Interviewer: How does a binder grip a surface where greasy side chains lie among charges and exposed backbone? That is the problem on the UPF0102 protein A2039_00135, from the Cyanobacteriota/Melainabacteria group.

The target is: MKQQNFLKGKAGENLAINFLEKQGFKIIEKNWRFSRMGELDIIAKDKNTLVFIEVKARSSNFFGNPLESVDEKKFNKIQKLAEIYLTKNPNIDFKDIRFDLIGILLKEKPEITYFKGVY

The starting nanobody is: QLQLQESGPGLVKPSETLSLTCTVSGGSVSSGLYFWGWIRQPPGKGLEWIGHIILGRNTNYEPSLENRVTISVDTSKNQFSLKLSSVTAADTAVYYCARRFADQPFDHRGQGTLVTVSS

The predicted pose of the binder on its target:
């Protein structure tokens, strides 16, 4: 179970990165961690917008859509991690900030759904 | 409760510099994920975005105003400011300070202050 979830998570993140690169994003960080608070899945630039991207990979829609899985407590943690990242990277250049979600349904043909500006 | 209050002279002579301050209470101008901005409404026209600042350093300005506008932060007073140089009658407007989270619409705005450019 844990090994399968790890492999699903890694496969989902690789699919998300490839998808973002095809959209012209510049990937800045992958799996950025701070202490034991958690991690930011992907940090990228969409032109002059710094984007913090959460990746949700699932085997079925049985457990709800990706937007419903980003609850307020999880987003508060992502927000805090993003603030720490910016404090530690004072020279990073951007004109705007955005929080995105990539949902991936892991099937034989994976289905990617991209939600811009979710929070 | 977050409150934004504009202050500054209501009358400015042509060719001089318009200078406004926004005092923030119930929140911090140094928060890493909020953009602090200025918008205006000239008589009989719609709202015009002037610019914004985040982290006291990252600025973005309306291109047509870019060479006349400066937005800055004073963290010790919990204020941010607007300076618009070389004003003309076209700069007469109600000026608002405002806040937004990331790329979301502005979620808080001051009551506005009328600035008249006149001899």
């Amino acid at each position: 179970m844990k090994q399968q979830n790890f492999l699903k998570g890694k496969a989902g993140e690789n699919l998300a990165i490839n998808f973002l690169e095809k959209q012209g994003f510049k990937i800045i960080e992958k799996n950025w961690r701070f202490s034991r608070m958690g991690e930011l899945d992907i940090i990228a630039k969409d032109k002059n917008t710094l984007v913090f991207i959460e990746v949700k990979a699932r085997s079925s829609n049985f457990f709800g859509n990706p937007l419903e899985s980003v609850d307020e407590k999880k987003f508060n943690k992502i927000q805090k991690l993003a603030e720490i990242y910016l404090t530690k990277n004072p020279n990073i250049d951007f004109k705007d900030i955005r929080f995105d979600l990539i949902g991936i349904l892991l099937k034989e043909k994976p289905e990617i759904t991209y939600f811009k500006g979710v929070y | 409760q977050l409150q934004l209050q504009e202050s500054g002279p209501g009358l400015v002579k042509p060719s001089e510099t318009l200078s406004l301050t926004c005092t923030v209470s119930g929140g911090s101008v140094s928060s890493g994920l909020y953009f602090w901005g200025w918008i205006r409404q000239p008589p009989g026209k719609g709202l015009e975005w002037i610019g914004h600042i985040i982290l006291g350093r990252n600025t973005n300005y309306e291109p047509s105003l870019e060479n006349r506008v400066t937005i800055s932060v004073d963290t010790s007073k919990n204020q941010f400011s607007l300076k618009l140089s070389s004003v003309t009658a076209a700069d007469t407007a109600v000026y608002y300070c405002a806040r937004r989270f990331a790329d979301q619409p502005f979620d808080h705005r001051g009551q506005g202050t009328l600035v008249t450019v006149s001899s």

Designer: It has to cover the nonpolar parts while finding partners for any polar groups it buries. All the complexes here are modelled, and the outcomes are predictions drawn from them, not measurements. Numbering runs sequentially along each chain, without an antibody scheme.

Interviewer: Is the mutant with L33N and N58L an improvement or a regression from the start?

Designer: A large predicted regression. Originally, binder L33 in CDR1 rests against target Q79, E83 and F99, while N58 in CDR2 hydrogen-bonds to the backbone of target F94. The mutant cannot be placed reliably, and neither replacement can be blamed alone.

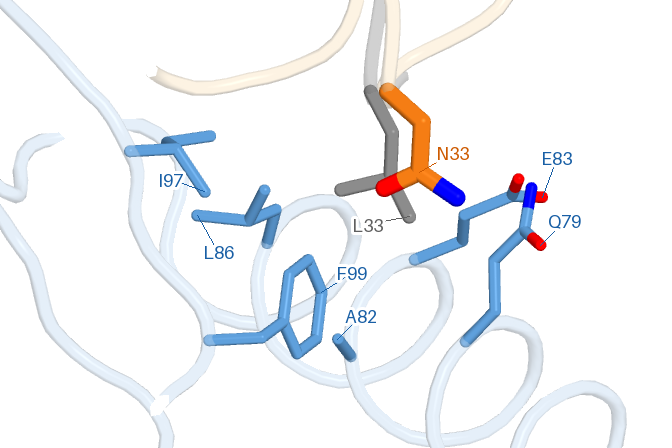
L33N is laid onto the earlier pose near target Q79, E83 and F99, with the old side chain gray, the new one orange and target residues blue. Only one of the repeated predictions is pictured each time, with dashes for its possible hydrogen bonds; the text follows the consensus of the predictions, so the two can differ.

Interviewer: Any binding penalty from L33H alone?

Designer: Yes, a heavy predicted penalty, again with no dependable pose. Histidine's polar ring probably suits leucine's niche beside target F99 poorly.

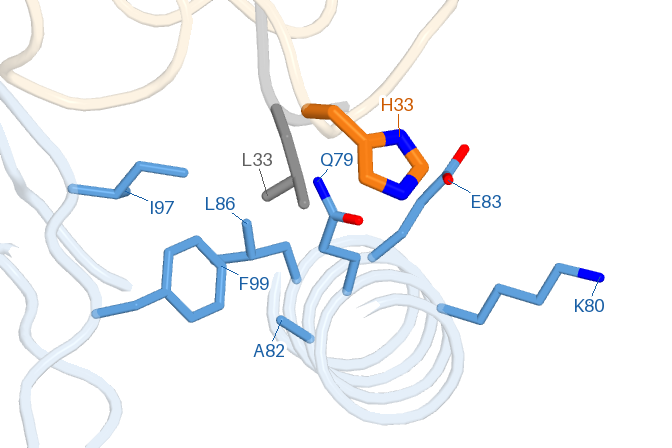
L33H is shown with target Q79, E83 and F99.

Interviewer: What consequence do I54L and Q104R have for binding?

Designer: Predicted binding becomes stronger, making this the best design so far. Position 54 in CDR2 still touches target F94. In CDR3, position 104 stays against target Y119, but its hydrogen bond moves from that residue's backbone to G117's. Other contacts shift too, with binder S31 gaining a bond to target E83, so the credit belongs to the pair.

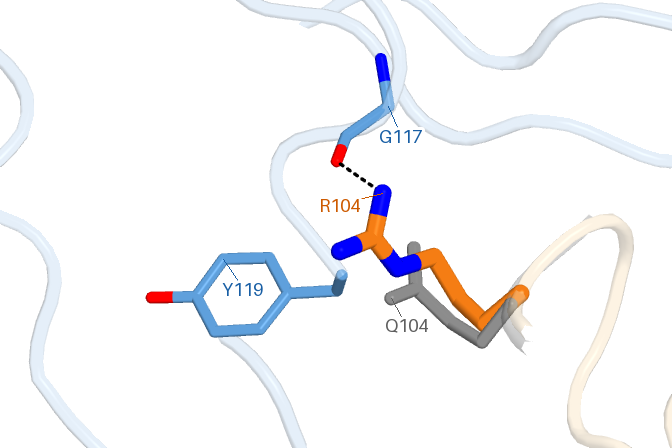
Q104R is shown with target G117 and Y119.

Interviewer: Does adding R57S and D103S weaken or strengthen binding?

Designer: Neither; it's steady in the prediction, so they are not kept. Binder R57 in CDR2 bonds to the target backbone at L86, N89, P90 and I92, whereas serine makes no lasting contact. Position 103 in CDR3 retains its backbone bond with target I97. New contacts from binder L55 to target E83 and L86 may offset the loss.

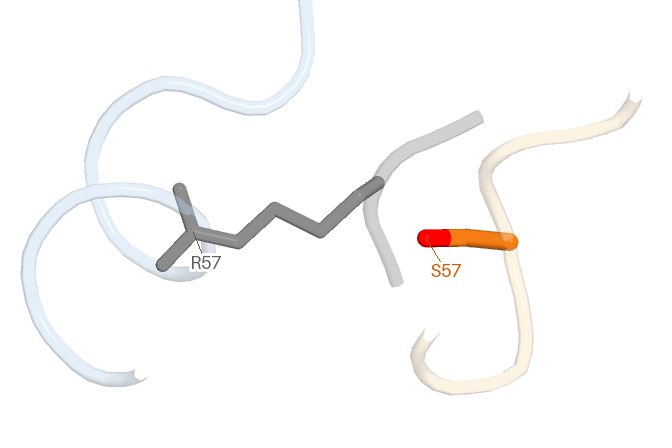
R57S is shown with the old binder laid onto the new pose and no target residue near enough to draw.

Interviewer: Is F101L an improvement or a regression?

Designer: A predicted regression. Binder F101 in CDR3 spans target F75, Q79, F99 and Y119, while leucine reaches only F75 and Q79. This largely aromatic patch seems to prefer a broad ring.

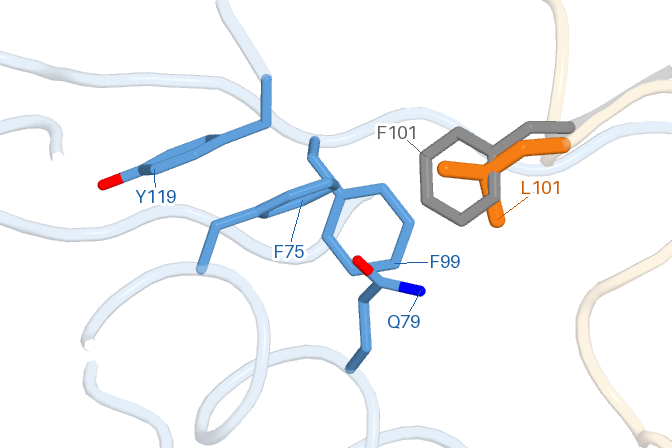
F101L is shown with target F75, Q79, F99 and Y119.

Interviewer: Any penalty from R57V with N58D?

Designer: Yes, a large one is predicted. Both original residues hydrogen-bond to the target's backbone, and the mutant has no trustworthy pose. Valine's side chain cannot make such bonds, and aspartate's cannot donate one. Since losing R57 is tolerated in the serine mutant, that loss alone is an unlikely explanation.

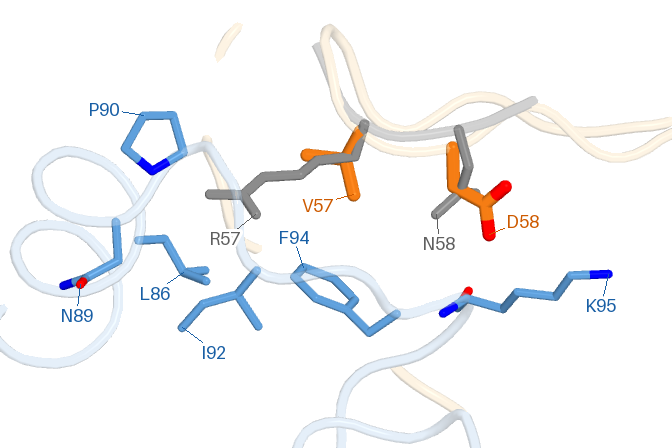
R57V and N58D are laid onto the earlier pose near target P90, F94 and K95.

Interviewer: What does F101R do to binding?

Designer: Modelled binding becomes weaker. Arginine hydrogen-bonds to target Q79 but gives up the ring's contacts with F75, F99 and Y119. A polar bond apparently cannot repay that lost packing.

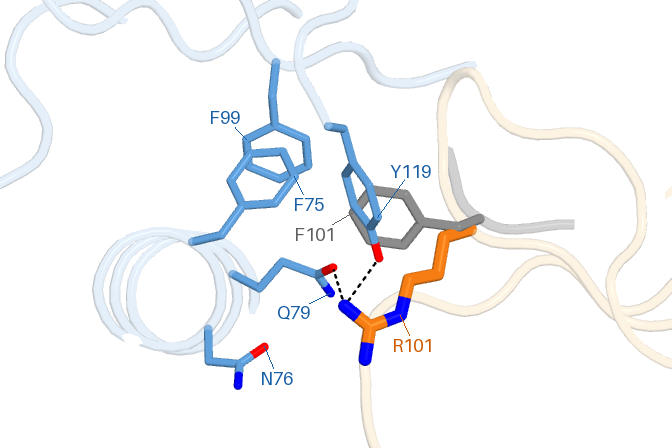
F101R is shown with target F75, Q79, F99 and Y119.

Interviewer: Does D103Y weaken or strengthen binding?

Designer: It weakens predicted binding. Tyrosine keeps the backbone bond with target I97 and the contact with R98, and also touches D96. These contacts don't explain the decline.

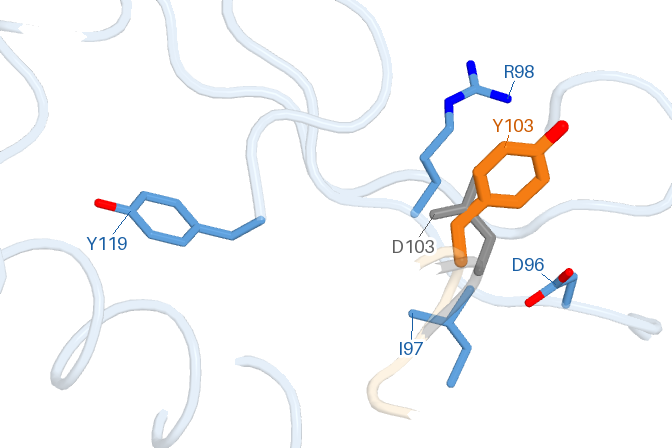
D103Y is shown with target D96, I97 and R98.

Interviewer: And D103N, improvement or regression?

Designer: Neither; it is predicted to perform on par, so aspartate stays. Asparagine meets target I97 and R98 in the same way, suggesting that the negative charge matters little, even beside an arginine.

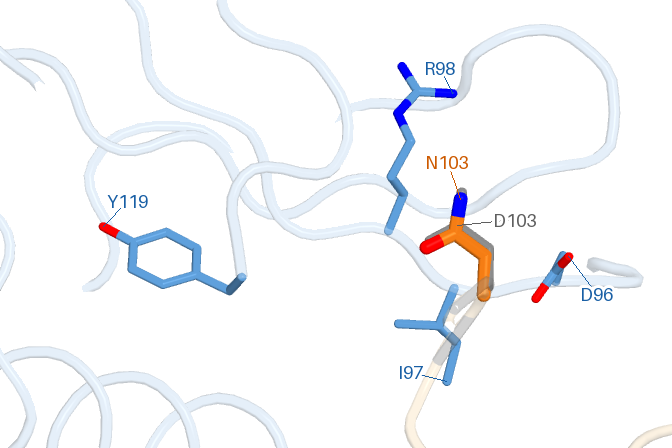
D103N is shown with target D96, I97 and R98.

Interviewer: Any penalty from F101I with D103S?

Designer: Yes, a severe predicted penalty. Isoleucine only grazes target Q79, and position 103 loses its backbone bond with target I97. D103S is tolerated alongside R57S, so I suspect the missing ring, though this pair doesn't isolate it.

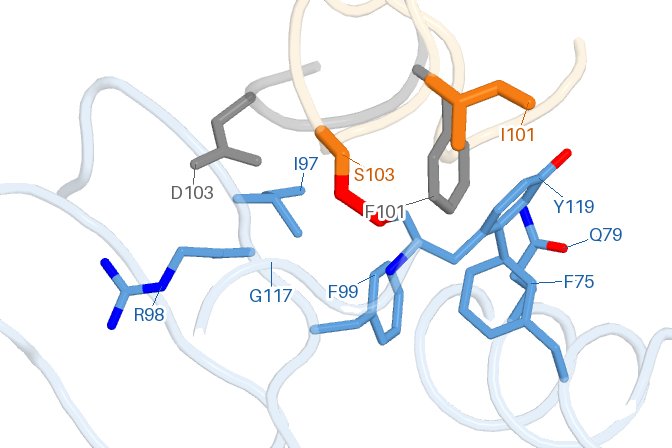
F101I and D103S are shown with target F75, Q79, I97 and F99.

Interviewer: What consequence does L33V have?

Designer: Binding is expected to become weaker. In the best design so far, binder L33 nestles among target Q79, A82, E83, I97 and F99. Valine loses A82 and I97, probably because it is too short to fill the space between helix and strand.

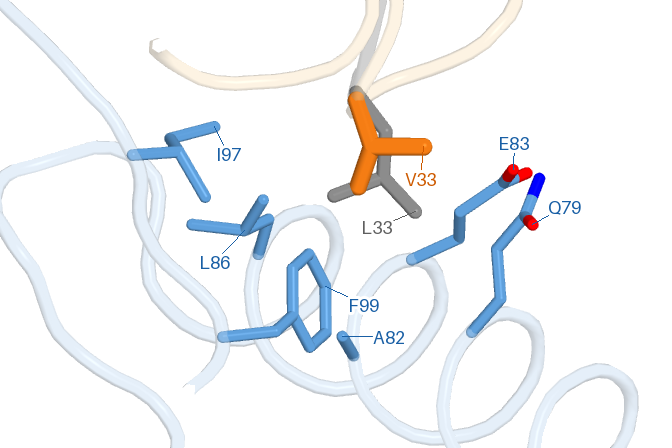
L33V is shown with target A82, E83, I97 and F99.

Interviewer: Does L33I weaken or strengthen binding?

Designer: It weakens it in the model. Isoleucine retains only target Q79 and E83. It is as large as leucine but branches nearer the backbone, so shape appears to matter as well as greasiness.

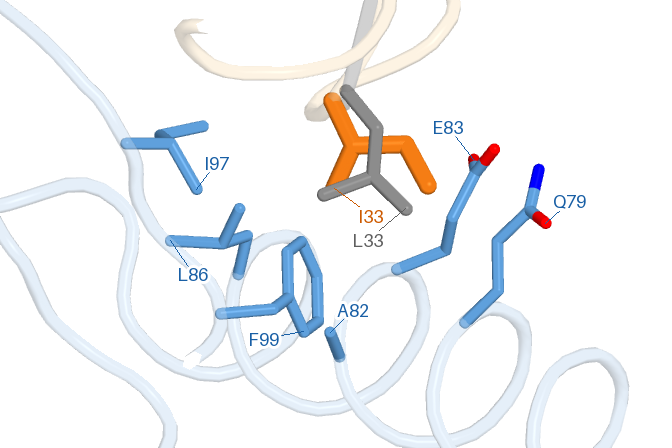
L33I is shown with target Q79, E83, I97 and F99.

Interviewer: Is N58H an improvement or a regression?

Designer: A predicted improvement, and it joins the best design so far. Asparagine bonds to the backbone of target F94 and touches K95; histidine instead lies against P90 and F94. Binder N60 now bonds to that backbone, and binder L55 meets target E83 and L86. The added packing plausibly outweighs the hydrogen bonds lost from binder S31 and R57.

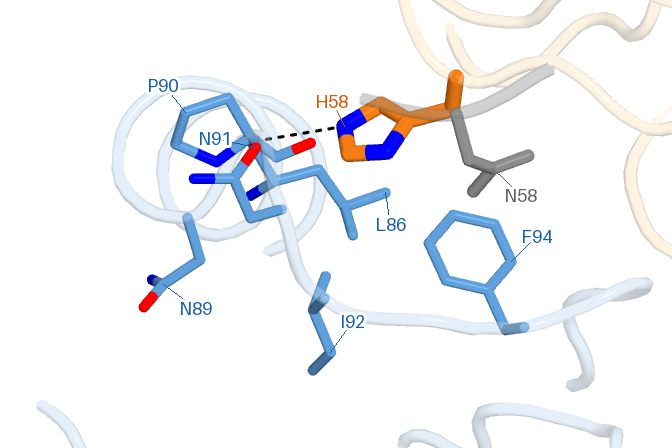
N58H is shown near target P90 and F94, with the old binder laid onto the new pose.

Interviewer: Any penalty from G32T with F101Y?

Designer: Yes, a large predicted one. In CDR1, glycine's backbone bond to target E83 gives way to simple contact from threonine. Tyrosine bonds to target Q79 and touches F99 and Y119, but leaves F75. Either the lost glycine flexibility or the added ring hydroxyl could be responsible.

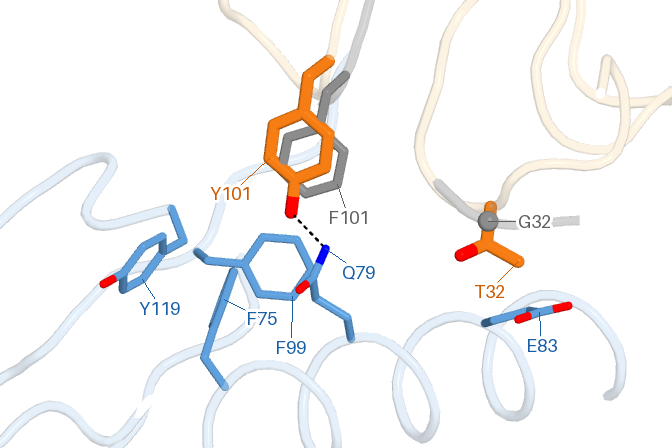
F101Y and G32T are shown with target F75, Q79, E83 and F99.

Interviewer: What does L33I do now that the binder carries H58?

Designer: Predicted binding becomes much weaker. Isoleucine again loses target I97 and F99, and binder H58 also slips off target P90. The preference for leucine holds in both backgrounds.

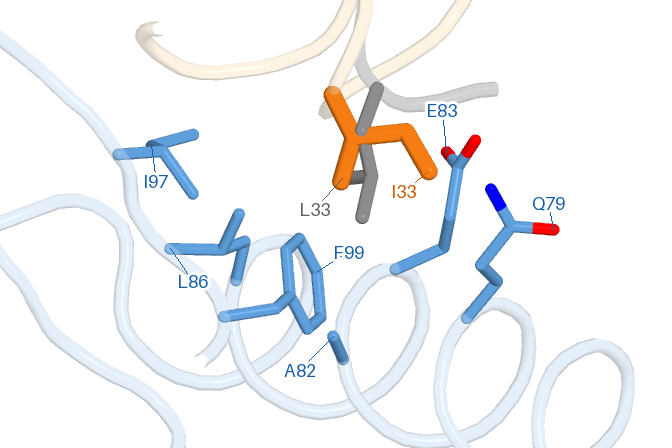
L33I is shown with target Q79, E83, I97 and F99.

Interviewer: Do L54V and A102I together weaken or strengthen binding?

Designer: They strengthen it in the prediction, and both are carried forward. Valine only brushes target F94, which leucine sits against. In CDR3, isoleucine meets target I97 and F99 just as alanine does, perhaps covering them more fully. Neither replacement appears alone, so that remains an inference.

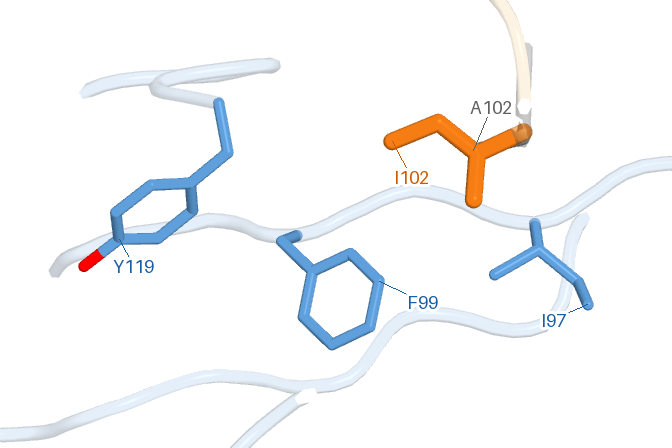
A102I is shown with target I97, F99 and Y119.

Interviewer: Is R57N with I102R an improvement or a regression?

Designer: A large predicted regression. Position 57 nearly loses touch with target P90. Arginine at 102 bonds to target Q79 and stays on F99 but leaves I97. Binder F101 also comes off target F75 and Q79, and binder D103 loses its backbone bond. A long, charged side chain at 102 may unseat CDR3, though R57N could contribute.

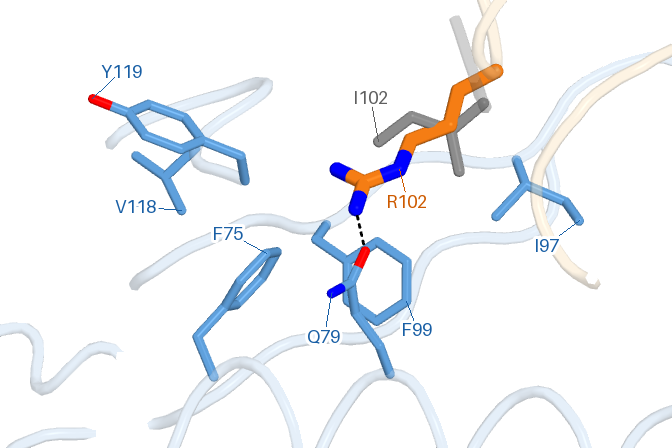
I102R is shown with target F75, Q79, I97 and F99.

Interviewer: Any penalty from N60Y?

Designer: None is predicted, and no bonus either, so asparagine stays. This CDR2 position trades its bond to the backbone of target F94 for one to target N48, with the ring against N48, F94 and K95. The extra contact brings no evident gain.

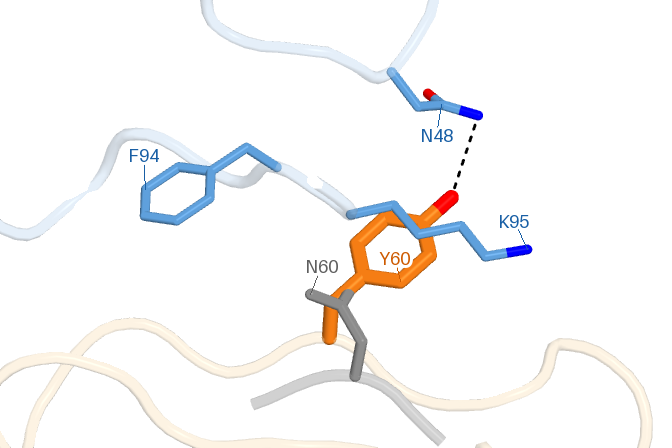
N60Y is shown with target N48, F94 and K95.

Interviewer: Which design is best overall?

Designer: The one carrying I54V, N58H, A102I and Q104R, which is predicted to bind far better than the start, with a confidently modelled interface.

Its sequence is: QLQLQESGPGLVKPSETLSLTCTVSGGSVSSGLYFWGWIRQPPGKGLEWIGHIVLGRHTNYEPSLENRVTISVDTSKNQFSLKLSSVTAADTAVYYCARRFIDRPFDHRGQGTLVTVSS

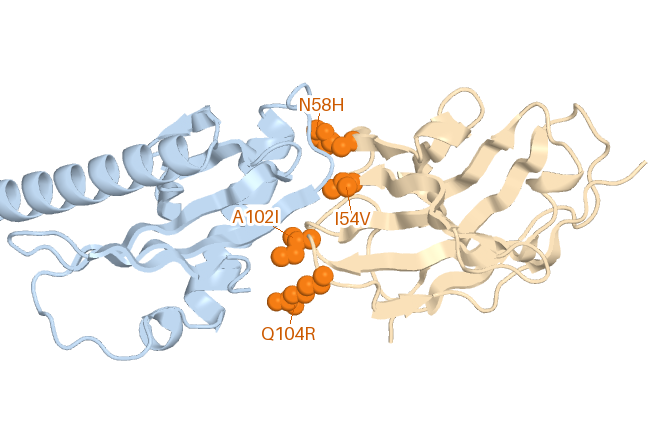
The whole final complex is shown with the target pale blue, the binder pale orange and the side chains that differ from the start as orange spheres.

Interviewer: So what does this target want from a binder?

Designer: The predictions favor well-fitted nonpolar side chains at the centre: leucine at 33 against target E83 and F99, phenylalanine at 101 against target F75 and Q79, and an aliphatic residue such as isoleucine at 102 over target I97 and F99. At 58, they favor histidine against target P90 and F94.

Polar links surround that core. Binder D103 pairs backbone to backbone with target I97, where asparagine serves equally well. Binder G32 bonds to target E83, binder R100 forms a salt bridge with target D96, and binder N60 and R104 hold the target backbone at F94 and Y119.

The predictions argue against shorter, earlier-branching or polar side chains at 33, replacing the phenylalanine at 101, and tyrosine at 103. Threonine at 32, leucine or aspartate at 58 and arginine at 102 also look risky, though each appears only alongside another replacement.